# Substitutions in a minibinder against a bacterial HEAT repeat-containing protein

The target is a HEAT repeat-containing protein from bacteria.

Target sequence: METAAIHEHVLRFQSPSSLEHEDVWQKLKPLGALVVPHFLEAYPKFRQARARVSLLFYATGFARISEEAFQLGVLGCKDRASLVRYRACGLLAYSLRPDALPTLHDLLTHTDKKTVEDAVAAMDAIRSGNYHYFIDRSHSGKTFWEVNRGDIPR

Starting binder sequence: MTERERALAGIDAQLRDLRAQLEAALAAGDEEQADALGAISVALQEFRADPNNRTPPARVRPHIEKLDTVDDDGNPWFRVWFTAV

Computed backbone of the complex, before any changes:
């Protein structure tokens, strides 16, 4: 797939339909980590938080092998939308990279309590070497997930 | 095929069924059902992707609870968990 075609597919993440976002991902998925530089380039151009959330959501699996995915997580932590910050914290937690800790530490002074809690959880996951502690924050051993209505496919 | 691969194939079948139900709920204008199905679908994708879930069951029963918390835009949060079937 040529660069122009990749770019055209990435722009489709701006669709109001999250079902279309999944269809876009099925077309881009065979490229693996090669898609991530395009996500990073698109991020500052996407005005809708839902579009930026999808970039972070689909980039998360590459956070351990792609520097651009890690950089996207760092950018997402500075986003004005709380759901984008949540997904960014999750991406950095998945990376298990200690050099994410300064970025997460900066979130501890955020006015949104949920963002502070997300950052604390991501730091805990990184320090523990276990990404699931971003979800199971009490280390209970129970498995559950929290989903915002803004993440829900429509 | 490994035990894990079979289990993930089972979860993938549930995800396809959830997508079909979600499309039906959206077409019917049933926003409450669409929210529930969508939240379950997102959570099941994360459940599938969790590397600490080494031996997932091939099929799960979803449970969902709407939380009292909201984001900056007033969107509610849902908590989802799964039990083996």
């Amino acid at each position: 797939m040529e660069t122009a075609a990749i770019h055209e597919h990435v722009l489709r993440f701006q669709s109001p339909s999250s079902l279309e976002h999944e269809d876009v991902w099925q077309k881009l998925k065979p490229l693996g980590a090669l898609v991530v530089p395009h996500f990073l380039e698109a991020y500052p151009k996407f005005r809708q938080a839902r579009a930026r959330v999808s970039l972070l959501f689909y980039a998360t699996g590459f956070a351990r092998i792609s520097e651009e995915a890690f950089q996207l997580g760092v950018l997402g932590c500075k986003d004005r939308a709380s759901l984008v910050r949540y997904r960014a914290c999750g991406l950095l937690a998945y990376s298990l990279r200690p050099d994410a800790l300064p970025t997460l530490h900066d979130l501890l002074t955020h006015t949104d309590k949920k963002t502070v809690e997300d950052a604390v959880a991501a730091m805990d996951a990184i320090r523990s070497g276990n990404y699931h502690y971003f979800i199971d924050r009490s280390h209970s051993g129970k498995t559950f997930w929290e989903v915002n209505r803004g993440d829900i496919p429509r | 095929m490994t035990e894990r691969e079979r289990a993930l194939a089972g979860i993938d079948a549930q995800l396809r069924d959830l997508r079909a139900q979600l499309e039906a709920a959206l077409a019917a204008g049933d926003e409450e059902q669409a929210d529930a199905l969508g939240a379950i679908s997102v959570a099941l994708q994360e459940f599938r992707a969790d590397p600490n879930n080494r031996t997932p069951p091939a099929r799960v029963r979803p449970h969902i609870e709407k939380l009292d918390t909201v984001d900056d835009d007033g969107n509610p949060w849902f908590r989802v968990w799964f039990t083996a079937v």

All structures and outcomes below are predictions from a structural model, and none has been verified by measurement.

## Step 1: E46G + P76D

In the starting design, our first baseline, binder Glu46 in helix 2 forms a salt bridge with target Arg87 and lies against Trp145. Binder Pro76, in a loop, meets target Arg149 through packing and a backbone hydrogen bond.

The predicted verdict on this pair: destabilizing for binding. The variant cannot be placed reliably on the target. Losing the salt bridge or loosening the helix or loop could each be responsible.

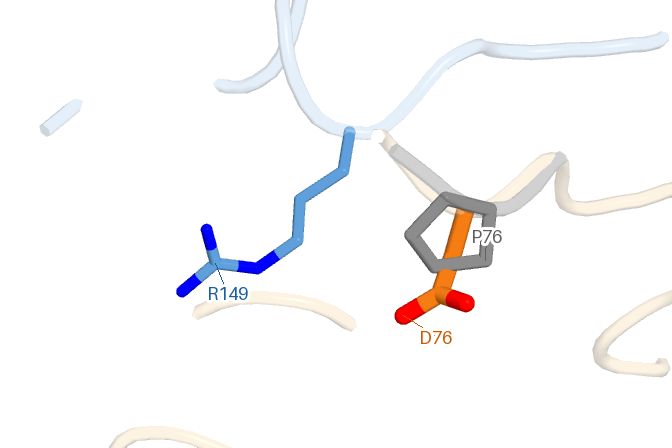
P76D near target Arg149, with the variant laid onto the earlier pose, the old side chain gray, the new one orange and the target blue. Here and below, any dashes link polar atoms that lie close in one sampled model; the text goes by what most predictions agree on, which may be fewer bonds.

## Step 2: L22V + W77Q

Binder Leu22 in helix 1 touches target Leu19 and Pro153. Binder Trp77 in strand 2 spreads across target Tyr86, Lys114 and Glu146 through Asn148.

The predicted call is that the pair greatly reduces binding. No dependable arrangement of the complex emerges. Both substitutions remove nonpolar surface, a plausible cause, but their effects cannot be separated.

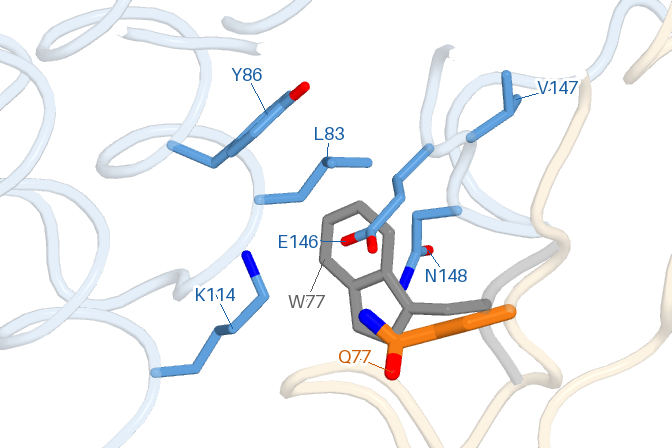
W77Q laid onto the earlier pose, with target Leu83, Tyr86, Lys114 and Glu146 through Asn148.

## Step 3: A49M + D50R

In binder helix 2, Ala49 has no consistent partner, while Asp50 touches and hydrogen-bonds to target His132.

Following A49M + D50R, modelled binding is greatly enhanced, and this design becomes the baseline. Binder Met49 rests on target Phe57, and its backbone hydrogen-bonds to target Tyr94. Binder Arg50 lies against target Trp145. Long, flexible side chains probably suit this aromatic surface, though this step alone credits neither individually.

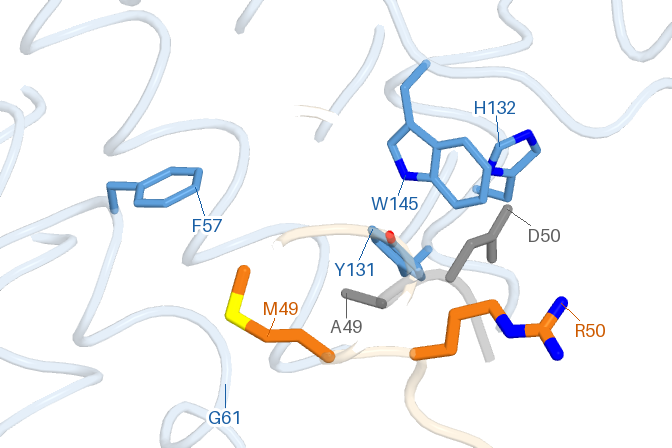
A49M + D50R with target Phe57, Gly61, Tyr131, His132 and Trp145.

## Step 4: A43E

Binder Ala43 in helix 2 sits against target Trp145.

Consider A43E, which is expected to worsen binding. The glutamate gains a salt bridge to target Arg87, but the binder shifts, and its Glu31 and Asp35 lose their bridges to target Arg149. The site probably lacks room for a larger side chain, so an attractive new pairing costs contacts elsewhere.

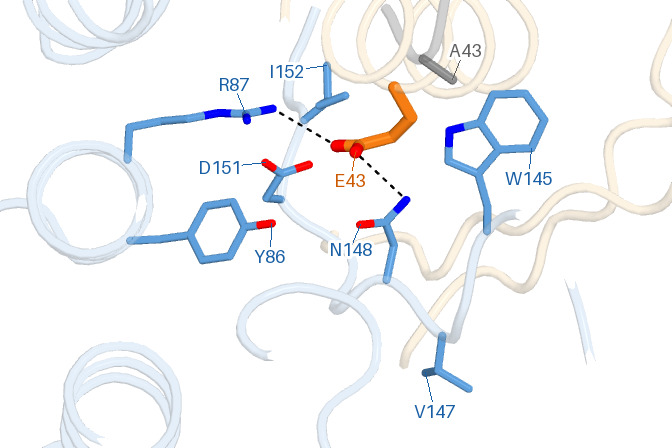
A43E among target residues including Arg87, Trp145 and Val147.

## Step 5: G38V

Binder Gly38 in helix 2 only grazes target Ile152 and Pro153.

Summed up briefly, the prediction for G38V is much worse. The valine reaches target Arg149, but neighbouring binder Ala39 loses target Val147 and Ile152. Having no side chain may be what lets glycine bring the helix close here.

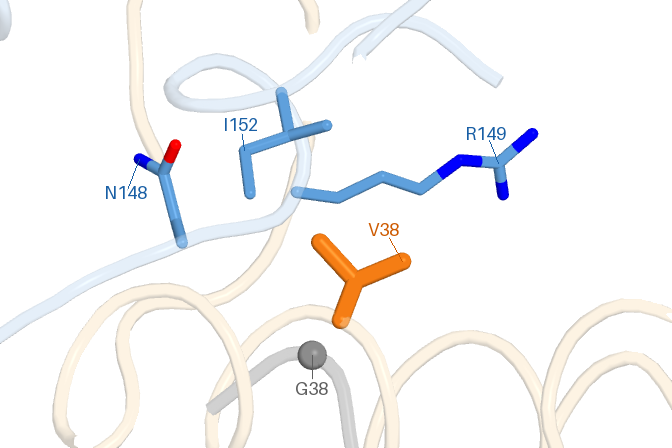
G38V with target Asn148, Arg149 and Ile152.

## Step 6: D71Y

Asp71, in a binder loop, hydrogen-bonds to target Asn148.

The computed verdict on D71Y: destabilizing for binding. The tyrosine contacts target Ser82, Tyr86 and Lys114 and hydrogen-bonds to target Asp118, while binder Trp77 loses touch with that lysine. The ring may compete for surface already in use, without repaying the loss of the aspartate.

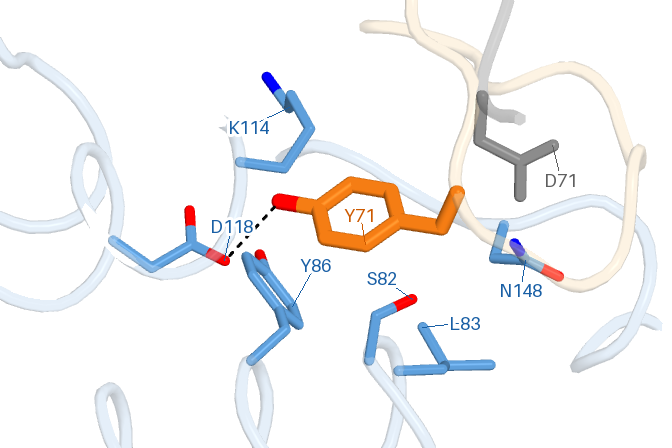
D71Y with target Ser82, Leu83, Tyr86, Lys114, Asp118 and Asn148.

## Step 7: W77S

Binder Trp77, which covers target Tyr86, Lys114 and Glu146 through Asn148, now changes alone.

The predicted call is that W77S does little to binding, and the baseline keeps tryptophan. Serine gives up the broad packing but hydrogen-bonds to target Asn148. That bond may compensate, as may new contacts from binder Met49 and Arg50 to target Tyr58 and Tyr94, respectively.

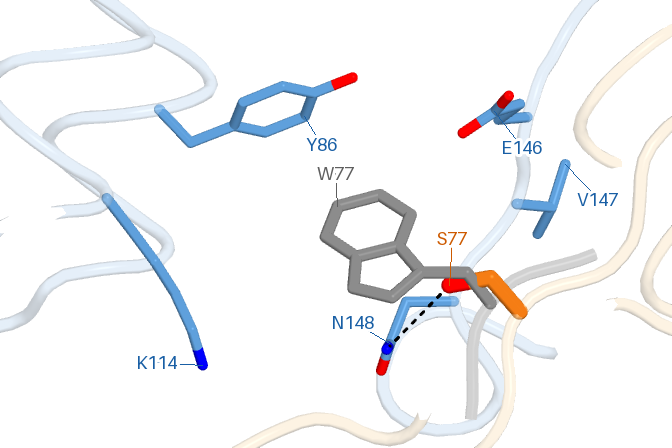
W77S with target Tyr86, Lys114 and Glu146 through Asn148.

## Step 8: D72T + F82D

Binder loop residue Asp72 lies near target Asp112, another negative charge. Binder Phe82 in strand 2 leans on target Trp145.

Following D72T + F82D, predicted binding is reduced. The threonine only brushes target Ser82, and the new aspartate scarcely reaches target Thr143. Lost aromatic packing may outweigh any relief of charge repulsion, although neither substitution is tested alone.

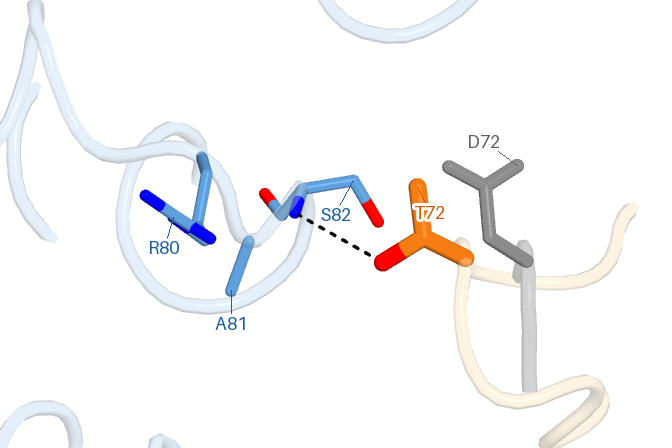
D72T with target Arg80, Ala81 and Ser82, the old binder laid onto the new pose.

## Step 9: P51L

Binder Pro51, in the loop after helix 2, contacts target Arg64 and Tyr94.

Consider P51L, which is predicted to improve binding and joins the baseline. The leucine has no persistent target contact, but binder Arg50 now hydrogen-bonds to target Thr60 and rests against it and Tyr94. The benefit seems indirect: removing proline's backbone constraint may let its neighbour settle better.

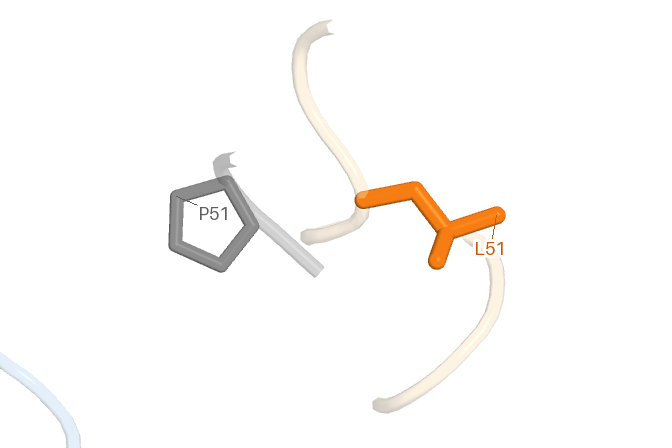
P51L with the old binder laid onto the new pose and no target residue near enough to draw.

## Step 10: D72E

In this baseline, binder Asp72 hydrogen-bonds to target Ser82 and remains near target Asp112.

In a word, the prediction for D72E is neutral, so aspartate stays. Glutamate keeps both the hydrogen bond and the nearby like charge, which probably explains why its extra length matters little.

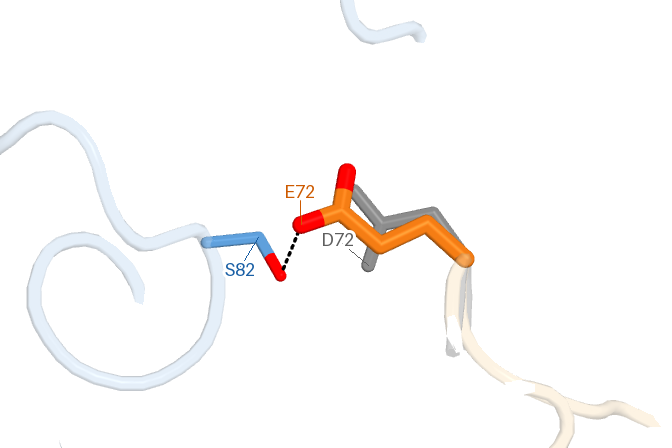
D72E beside target Ser82.

## Step 11: W77I

Binder Trp77 currently spans target Leu83, Tyr86, Lys114 and Glu146 through Asn148.

The modelled verdict on W77I: strongly destabilizing for binding. Isoleucine finds no lasting partner, the binder shifts, and its Asp35 loses the salt bridge to target Arg149. Since serine is tolerated on an earlier baseline, lost bulk is an incomplete explanation. Isoleucine may fail because it offers neither tryptophan's reach nor serine's hydrogen bond.

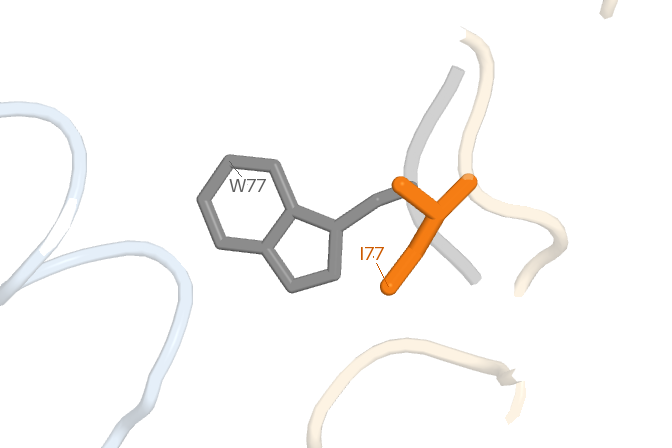
W77I with the old binder laid onto the new pose and no target residue within drawing range.

## Step 12: R19K + A34I

Binder Arg19 in helix 1 touches target Leu19 and forms salt bridges with target Glu22 and Asp23. Binder Ala34 in helix 2 skims target Ile152 and Arg154.

The predicted call is that binding hardly changes, and neither substitution is kept. Lysine retains the bridge to target Glu22 and lies against target Ser18 and Leu19, while isoleucine remains peripheral. Conserving the positive charge probably preserves much of the arginine's role.

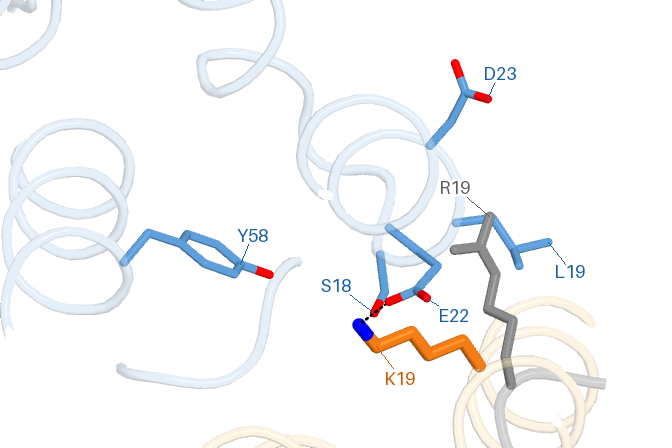
R19K with target Ser18, Leu19, Glu22, Asp23 and Tyr58.

## Step 13: V42A + D72N

Binder Val42 in helix 2 nestles among target Phe57, Val147 and Pro153. Binder Asp72 hydrogen-bonds to target Ser82, near Asp112.

Following V42A + D72N, computed binding is sharply reduced. Both new side chains make only glancing contact. Alanine probably leaves a gap in a nonpolar patch, but the lost loop hydrogen bond may also contribute.

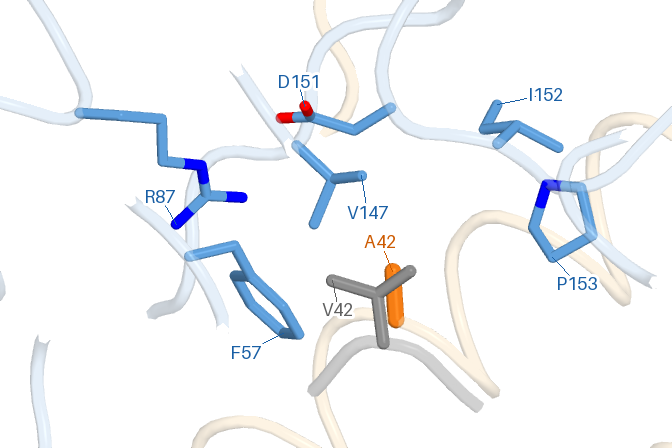
V42A among target residues including Phe57, Val147, Ile152 and Pro153.

## Step 14: L22H

Binder Leu22 in helix 1 now rests on target Pro153.

Consider L22H, which is expected to improve binding and enters the baseline. Histidine hydrogen-bonds to target Ser18 and contacts target Ile152. Binder Asp12 and Arg16 also gain salt bridges to target Lys29 and Glu22, respectively. A ring that both packs and hydrogen-bonds seems to suit this partly polar site.

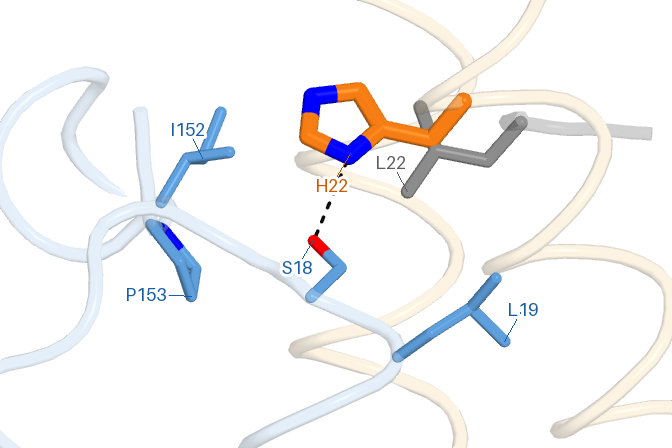
L22H with target Ser18, Leu19, Ile152 and Pro153.

## Step 15: P76R

Binder loop residue Pro76 lies against target Arg149, and their backbones share a hydrogen bond.

The one-word prediction for P76R is neutral, and proline stays. Arginine loses the packing but keeps the backbone bond, while binder Phe78 picks up contact with target Arg149. The backbone may matter more here than the side chain, though step 1 leaves aspartate in doubt.

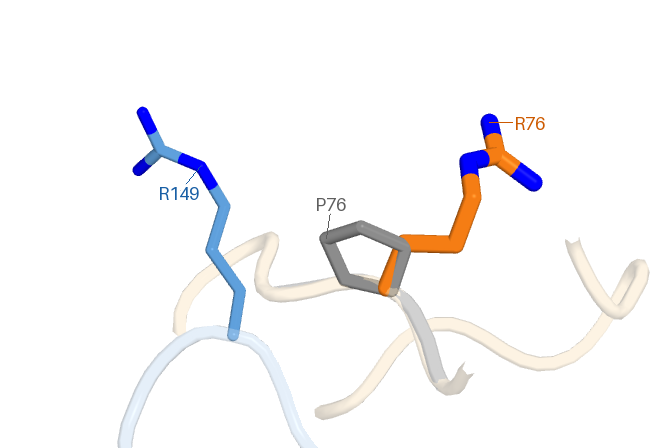
P76R beside target Arg149.

## Step 16: R50D

Binder Arg50, at the end of helix 2, contacts target Thr60, Tyr94 and Trp145. This substitution restores the starting residue.

The predicted verdict on R50D: strongly destabilizing for binding. Aspartate regains its hydrogen bond to target His132 but loses the packing, probably because it is too short to span the aromatic surface. Binder Met49 is still present, so this step isolates the arginine's value.

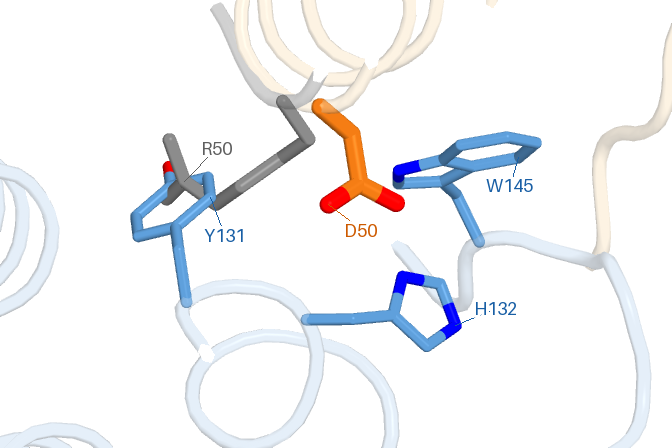
R50D with target Tyr131, His132 and Trp145, the old binder laid onto the new pose.

## Step 17: M49Y

Binder Met49 in helix 2 sits among target Trp25, Phe57 and Tyr58.

The computed call is that M49Y leaves binding about the same, so methionine stays. Tyrosine meets the same rings and hydrogen-bonds to target Glu22, while binder Asp12 and Arg16 lose their salt bridges. The gains and losses may cancel.

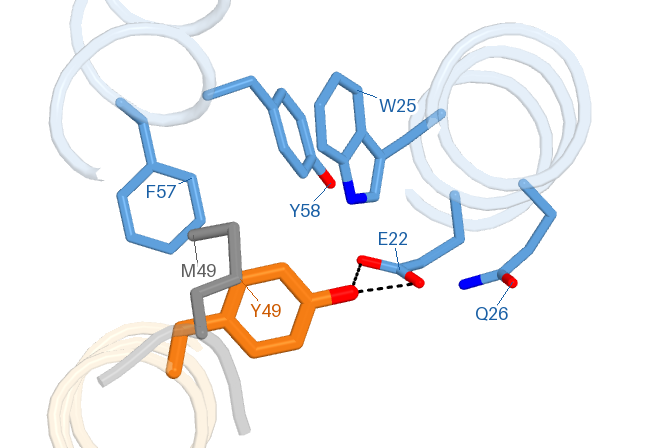
M49Y with target Glu22, Trp25, Gln26, Phe57 and Tyr58.

## Step 18: W77N + R79M

In binder strand 2, Trp77 covers target Leu83, Tyr86, Lys114 and Glu146 through Asn148. Binder Arg79 touches target Phe144 and forms a salt bridge with target Glu146.

Following W77N + R79M, predicted binding is greatly reduced, and the binder's placement is too uncertain to read contacts. Removing packing and a charge pair together may undo the pairing between binder and target strands, but neither substitution can be blamed alone.

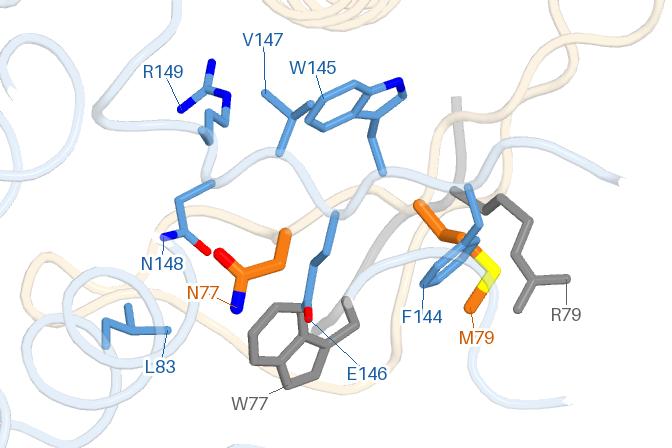
W77N + R79M with target Leu83 and Phe144 through Arg149.

## The resulting design

The best design is the baseline from step 14, carrying L22H + A49M + D50R + P51L. It is predicted to bind far better than the start, with a confidently modelled interface.

Final sequence: MTERERALAGIDAQLRDLRAQHEAALAAGDEEQADALGAISVALQEFRMRLNNRTPPARVRPHIEKLDTVDDDGNPWFRVWFTAV

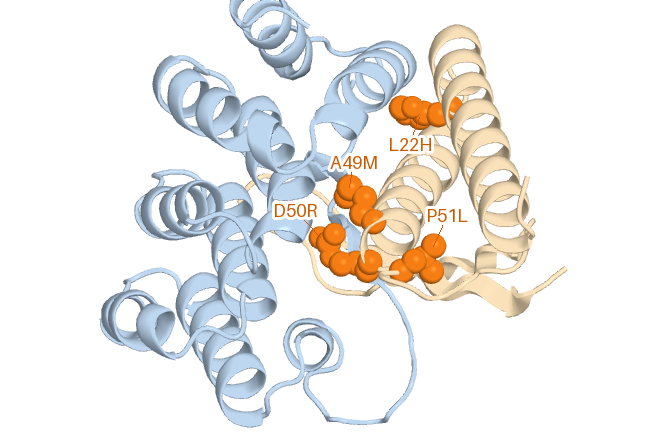
The whole final complex, with the target pale blue, the binder pale orange and the side chains that differ from the start as orange spheres.

## What this target wants from a binder

The predictions favor a helix 2 that fits closely against the target's aromatic surface. Binder Arg50 has the clearest support, reaching target Thr60, Tyr94 and Trp145, and leucine does better than proline beside it. Binder position 49 accepts methionine or tyrosine against target Trp25, Phe57 and Tyr58. Binder Gly38 and Ala43 appear best kept small. The binder's nonpolar Val42 and its Glu46, paired with target Arg87, also look worth keeping, though that evidence comes from double substitutions.

Along the target strand around Trp145 to Asn148, the modelled interface uses backbone hydrogen bonds, supported by binder Trp77, Arg79 and Phe82. Binder position 77 can manage with broad aromatic packing or serine's hydrogen bond. In binder helix 1, the predictions favor histidine at 22 and appear to accept arginine or lysine at 19, facing target Glu22.

The predictions disfavor valine at binder position 38, glutamate at 43, aspartate at 50, tyrosine at 71 and isoleucine at 77. Most of these make new contacts and still fare worse, so each added contact has to be weighed against what it displaces.